Scientist: This site on an Arthrobacter SRPBCC domain-containing protein mixes aromatic rings with acidic side chains. How does a nanobody cover the greasy surfaces without stranding charges away from water?

The target is: MTDRIHLSGRARCSPQVLWHTLVDNRAAWWPDMDFAPHPGAPLQERWMEDGVEHISRGTVLAVAPEKLLSFRWTAPDWEAHTVVSFELIPADDDGGGSGGATDVAVTESGFSGLKSGPELSEAHREGWAFHLANLIEQAEK

The starting nanobody is: EVQLVESGGGLVQTGDSLRLSCAASGSISDKAIMAWFRQAPGKQRELVARVIGPDNIFYADFAKVRFTISRDTAKQTVYLQMSSLRPEDTAVYYCAVRQSVVLYWGQGTQVTVSS

Predicted complex (target, then binder):
Amino acid sequence: MTDRIHLSGRARCSPQVLWHTLVDNRAAWWPDMDFAPHPGAPLQERWMEDGVEHISRGTVLAVAPEKLLSFRWTAPDWEAHTVVSFELIPADDDGGGSGGATDVAVTESGFSGLKSGPELSEAHREGWAFHLANLIEQAEK
Amino acid sequence: EVQLVESGGGLVQTGDSLRLSCAASGSISDKAIMAWFRQAPGKQRELVARVIGPDNIFYADFAKVRFTISRDTAKQTVYLQMSSLRPEDTAVYYCAVRQSVVLYWGQGTQVTVSS
């Protein structure tokens, strides 16, 4: 198993629309996640599971509008952080009649610092595939 | 740990309707994404529909006319109403819930549509 997740997809929309969905309309595809899109900003995800509130916390690392969002995060039962990046690349060869297309990739790395890294990496790969599909679908509405 | 229990599958004839239910045990966020997937013999598991809230629903193309997903947040239950069933809808139907970046699965319920 790799220590790194890398998944990609293509949205039939411009980088501007996809970026807006990714950071400004985040509630539509990732409702429990909260951060301001500025380097150094705190990041927090809260959800209820089995009657217990779970909180992941982190920091926004990089923001290049329409190109890159990166953050690190951790949880109370994690021994380390992982780093998540979303990269947007205009798809210049979309066959051309209408609008843009944009390739988007999500990467997460750092699971080797976690005791349950292999299990978490496997679970996160599945979850990111679902998340990325949701992002793309929301952006294309 | 969240456990998901599907029900409502069975053997039906072409043209029939079925309603699948999936109840989550333990608390889940009212903002959790709930979904139905299906897996036919020899095929990969595929999304049927997902719901975040009442106005944020997605259907796969094969499902958007004949199937309806709905959610009862108070009961932590997601439903799939399937109408005008066809033999190609034969599959194991799985409920899923996403919490954070983790997807939990039910054990599945068999739907078989005969000619």

Colleague: We can follow that through rounds of binder replacements, each compared with the template, the best design so far. All structures and outcomes here are computed, with none measured experimentally. Numbering runs sequentially along each chain, not by an antibody scheme.

Scientist: Does Arg50Tyr with Leu103Thr favour binding or disfavour it?

Colleague: The prediction strongly disfavours it. In the template, CDR2's Arg50 hydrogen-bonds to target Asn134 and forms a salt bridge with target Glu137, while it and CDR3's Leu103 both touch target Phe130. The variant has no reliable pose, so lost charge and hydrophobic cover are only plausible causes.

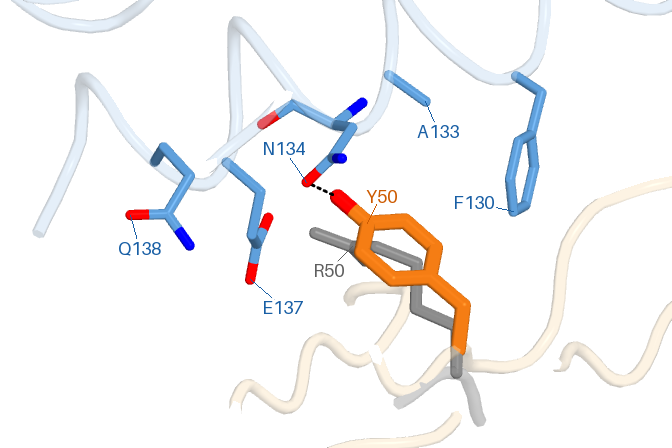
Arg50Tyr near target Phe130, Asn134 and Glu137, with the old side chain gray, the new one orange and target residues blue. Here and below, any dashes link polar atoms that lie close in one sampled model; the text follows the consensus of the predictions, so the two can differ.

Scientist: Can Ile52Thr with Ser100Arg be regarded as beneficial?

Colleague: No, it is predicted to be inconsequential, so the template stays. Binder Thr52 rests on target Pro31, which isoleucine only grazed. Binder position 100 trades a hydrogen bond to target Glu45 for a salt bridge to target Asp77. Contacts with target Glu49 and Asp50 are lost elsewhere, perhaps cancelling the gains.

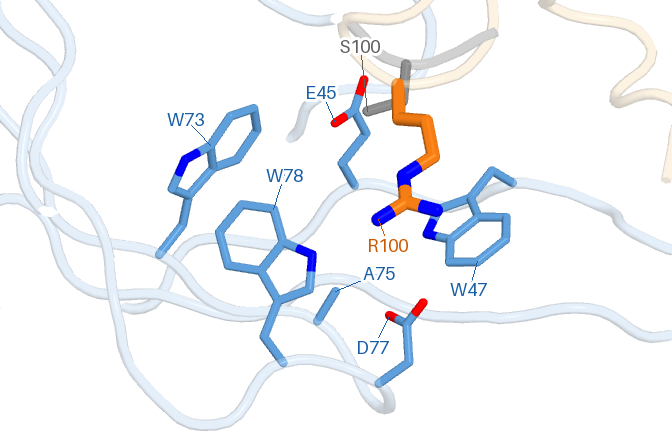
Ser100Arg beside target Glu45, Trp47 and Asp77.

Scientist: Judge Ser29Asn with Asn56Ser: does binding drop?

Colleague: Yes, predicted binding drops. Position 29, in CDR1, exchanges a backbone hydrogen bond with target Met48 for a hydrogen bond to target Asp32. Binder position 56 still bonds to the backbone of target Ala28. These contacts do not clearly explain the decline.

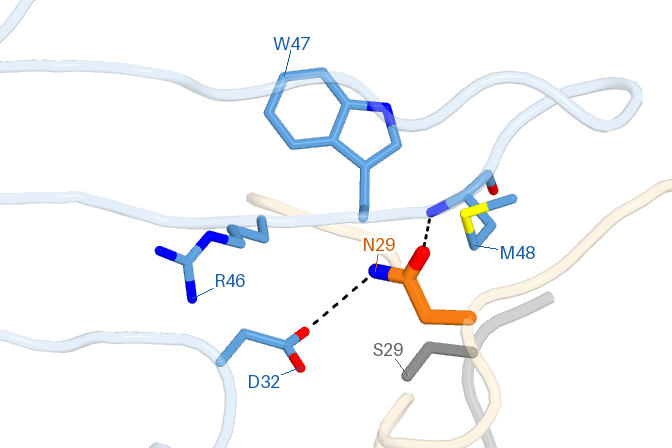
Ser29Asn beside target Asp32 and Met48.

Scientist: Does Phe58Pro with Tyr104Arg strengthen binding?

Colleague: No, modelled binding gets weaker. Binder Arg104 forms a salt bridge with target Glu49, where tyrosine both packed and hydrogen-bonded. Binder position 58 still touches target Glu137. The new charge pair may not repay the loss of two rings, or proline may strain CDR2.

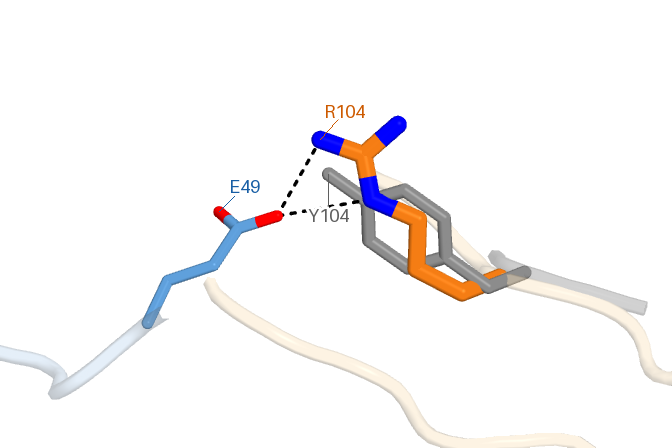
Tyr104Arg beside target Glu49.

Scientist: Can the variant with Ala35Tyr and Arg50Lys out-bind the template?

Colleague: No, it is predicted to fall far short. Binder Lys50 keeps arginine's polar links but loses its packing against target Phe130 and Asn134. Binder Tyr35 touches that phenylalanine, as alanine did, while binder Ile33 loses contact with it. The larger ring may crowd this patch.

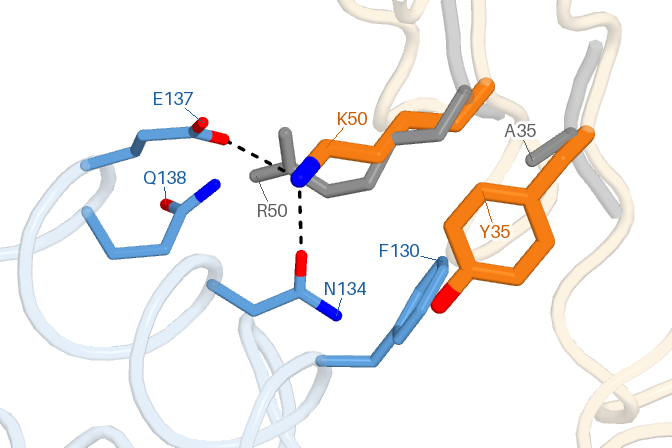
Arg50Lys and Ala35Tyr near target Phe130, Asn134 and Glu137.

Scientist: Is binding favoured or disfavoured by Asn56Tyr with Ser100Leu?

Colleague: Disfavoured, in the prediction. Both trade hydrogen bonds for packing: binder Tyr56 lies against target Ala27 and Ala28, and binder Leu100 reaches target Trp73 but gives up target Glu45. The backbone bond from binder Ser27 to target Asp50 also goes. Extra nonpolar contact seems poor compensation here.

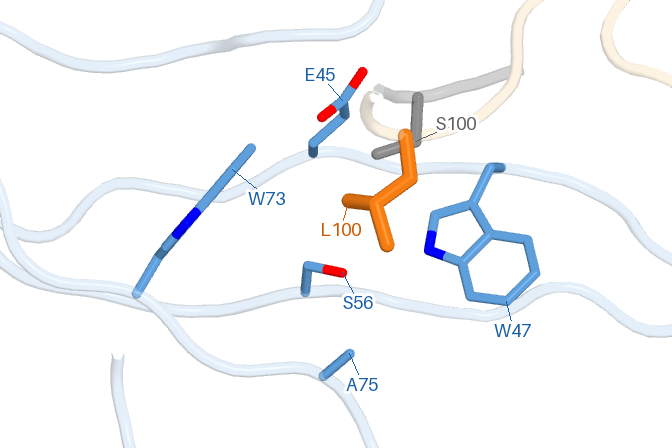
Ser100Leu near target Glu45, Trp47 and Trp73.

Scientist: Can Ala35Phe with Ile52Val be considered helpful for engaging the target?

Colleague: No, it is predicted to be highly detrimental. No dependable pose emerges. In the template, binder Ile52 only brushes the target, whereas binder Ala35 sits against target Phe130. I suspect bulk at 35 again, although neither round isolates it.

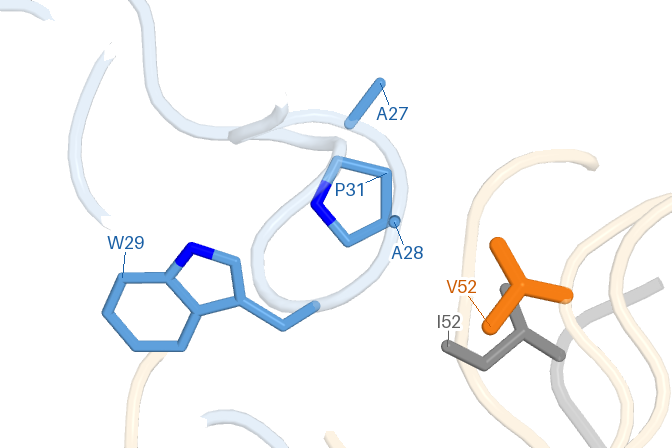
Ile52Val near target Ala28, Trp29 and Pro31.

Scientist: Judge Ser100Ile with Leu103Arg: does binding fall?

Colleague: Yes, computed binding falls steeply, and the variant cannot be placed with confidence. Isoleucine lacks the hydroxyl that binder Ser100 offers target Glu45. Arginine puts a charge where binder Leu103 lay against target Glu126 and Phe130. Either could be responsible.

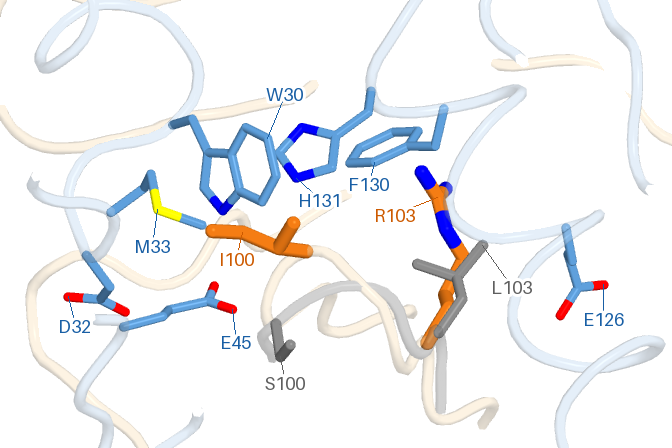
Ser100Ile and Leu103Arg laid onto the earlier design's pose, near target Glu45, Glu126 and Phe130.

Scientist: Does Lys31Arg with Val102Ile strengthen binding?

Colleague: Yes, it strengthens predicted binding, and both replacements enter the template. In CDR1, Lys31 simply rested on target Pro31. Arginine keeps that contact, hydrogen-bonds to the proline's backbone, and adds packing and a salt bridge with target Asp32. Binder Ile102 touches target Ala123, as valine did. Arginine's broad guanidinium group, able to serve several acceptors, is the likelier contributor, though the pair is not separated.

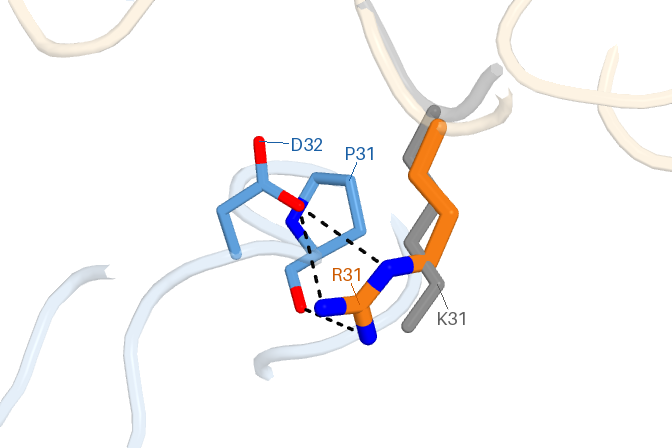
Lys31Arg beside target Pro31 and Asp32.

Scientist: Can Ser29Tyr with Ile52Met out-bind this new template?

Colleague: No, it ties in the prediction and is not kept. Binder Tyr29 spreads over target Arg46, Trp47 and Met48 and hydrogen-bonds to target Glu53, while binder Met52 adds contact with target Ala28. However, CDR1 loses hydrogen bonds to the backbone of target Met48, Asp50 and Gly51, possibly offsetting that.

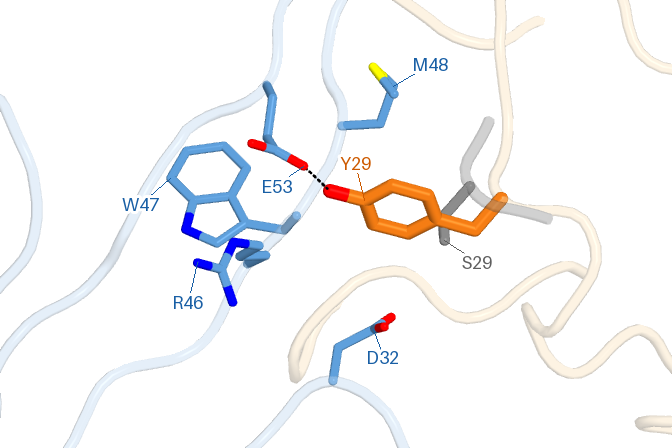
Ser29Tyr near target Arg46, Trp47, Met48 and Glu53.

Scientist: Does Ser27His with Ser29Asn favour binding or disfavour it?

Colleague: It heavily disfavours modelled binding. Binder His27 keeps the backbone bond to target Asp50, but loses serine's packing there and its bond to target Gly51. Binder Asn29 again switches from target Met48 to Asp32, against which binder Arg31 stops packing. CDR1 may fit less snugly overall.

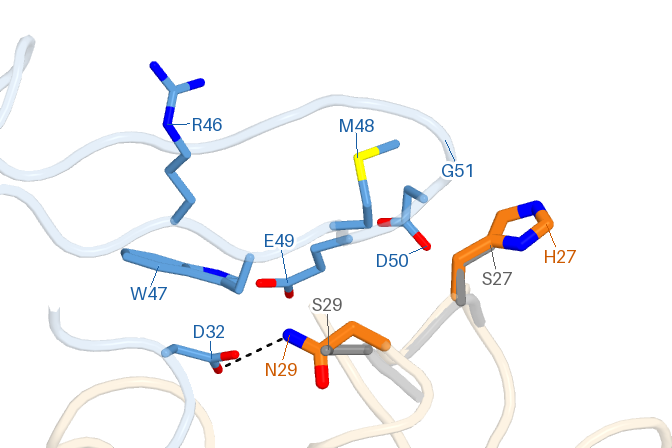
Ser27His and Ser29Asn near target Asp32, Met48, Asp50 and Gly51.

Scientist: Can Ile102Trp with Tyr104Asn be regarded as beneficial?

Colleague: No, it is expected to be very detrimental, and no trustworthy pose is found. Tryptophan may be too large where binder Ile102 meets target Ala123, and asparagine too short to reproduce binder Tyr104's contacts with target Glu49.

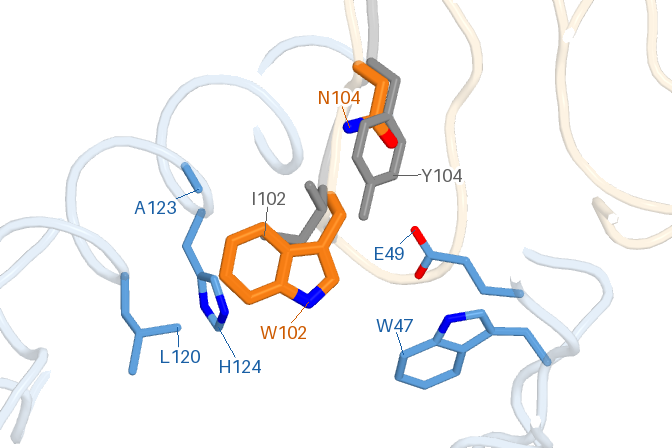
Ile102Trp and Tyr104Asn near target Glu49, Leu120 and Ala123.

Scientist: Judge Gly53Ser with Arg98Leu: does binding drop?

Colleague: No, predicted binding climbs, and both join the template. In CDR3, Leu98 gives up arginine's hydrogen bond to target His131, but still lies against target Phe130 and His131 and adds target Gly127. A compact hydrophobic side chain plausibly suits this helix face better than a charge. The gain comes despite lost hydrogen bonds to target Met48, Gly51 and Lys141. Binder position 53 has no stable contact before or after, though an indirect contribution remains possible.

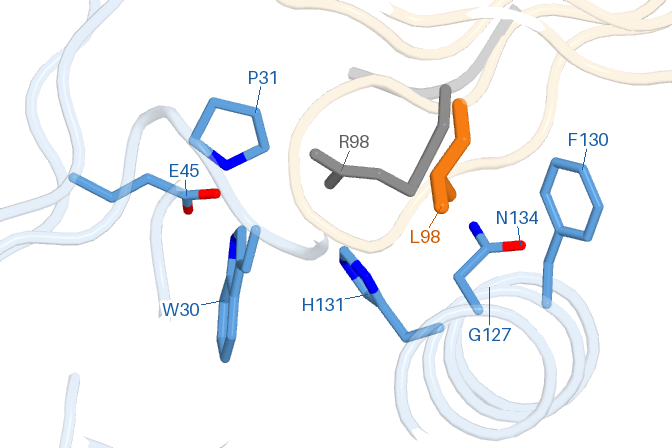
Arg98Leu near target Gly127, Phe130 and His131.

Scientist: Does Arg31Gln with Ala35Arg make binding stronger?

Colleague: No, computed binding gets much weaker. Binder Gln31 has a hydrogen bond to target Asp32 in place of the salt bridge. Binder Arg35 gains a bond to target Asn134, but binder Ile33 and Arg50 come off target Phe130, again suggesting crowding.

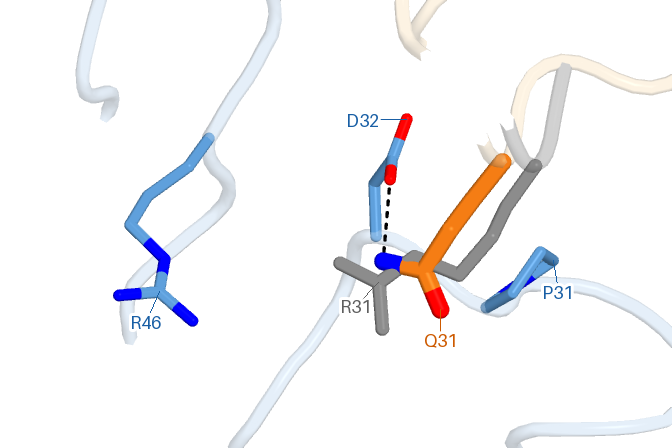
Arg31Gln near target Pro31, Asp32 and Arg46.

Scientist: Can Ser27Asp with Ile28Val out-bind the template?

Colleague: No, the prediction is a tie, so the template stands. Binder position 27 shifts its packing from target Glu49 and Asp50 to Met48 and Glu49, and bonds to the backbone of target Gly51. Binder position 28 only skims target Met48 either way. This looks like an even exchange.

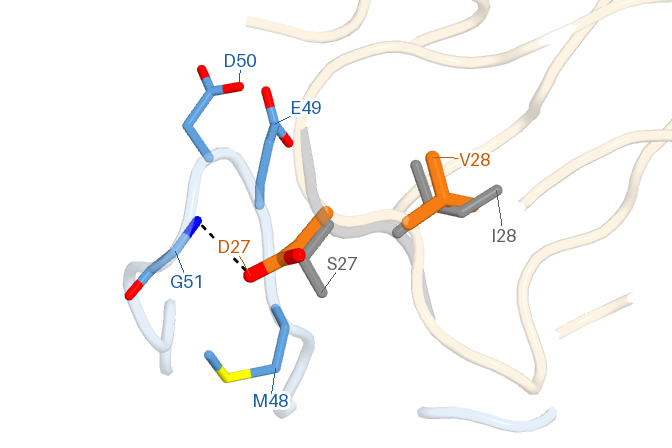
Ser27Asp and Ile28Val near target Met48, Glu49, Asp50 and Gly51.

Scientist: Does Ser29Arg with Arg31Asn favour binding or disfavour it?

Colleague: It disfavours predicted binding. Binder Ser29, by now hydrogen-bonded to target Asp32, becomes an arginine forming salt bridges with target Asp32 and Glu45. But binder Asn31 loses its predecessor's salt bridge and bond to target Pro31. Binder Arg29 also meets target Trp47, which binder Gln99 and Ser100 leave. Where the positive charge sits seems to matter.

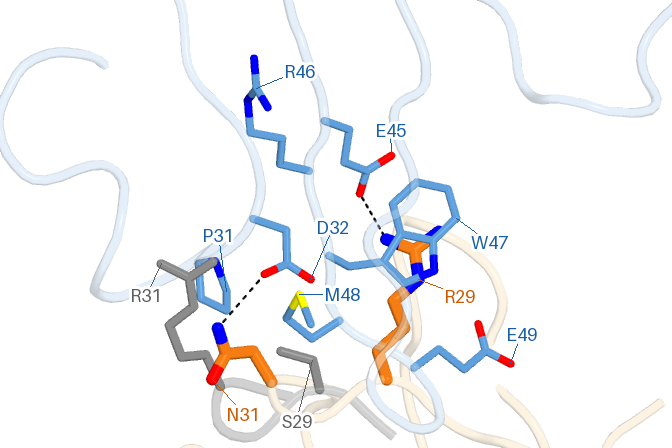
Ser29Arg and Arg31Asn near target Pro31, Asp32, Glu45 and Trp47.

Scientist: Which design is best overall?

Colleague: The one carrying Lys31Arg, Gly53Ser, Arg98Leu and Val102Ile. It is predicted to bind far better than the start, with a confidently modelled interface.

Its sequence is: EVQLVESGGGLVQTGDSLRLSCAASGSISDRAIMAWFRQAPGKQRELVARVISPDNIFYADFAKVRFTISRDTAKQTVYLQMSSLRPEDTAVYYCAVLQSVILYWGQGTQVTVSS

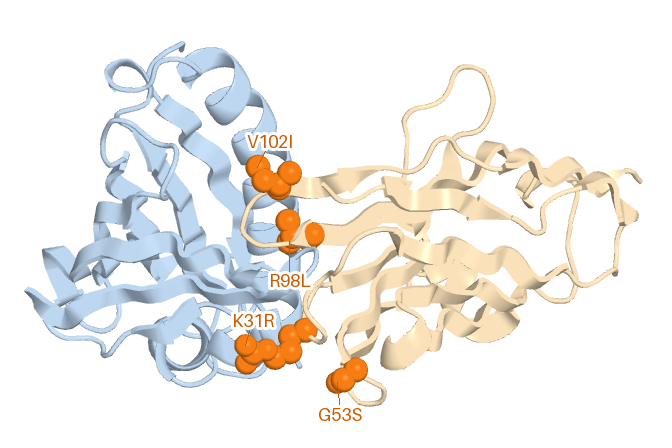
The whole final complex, with the target pale blue, the binder pale orange and side chains that differ from the start as orange spheres.

Scientist: So what does this target want from a binder?

Colleague: The predictions favour close hydrophobic cover of target Phe130, supplied by binder Ile33, Ala35, Phe37, Leu47, Leu98 and Leu103, with binder Val101 nestled among target Trp30, Trp73 and Trp128. Around that core, they favour arginines that both pack and pair with acids: binder Arg31 at target Pro31 and Asp32, and binder Arg50 at target Asn134 and Glu137. Small polar side chains at binder positions 56 and 100 supply hydrogen bonds, while positions 27, 29 and 52 tolerate some changes.

Because replacements come in pairs, individual blame is uncertain. Still, the predictions argue against enlarging binder Ala35, replacing either arginine, making binder Leu103 polar or charged, or combining bulk at 102 with loss of binder Tyr104.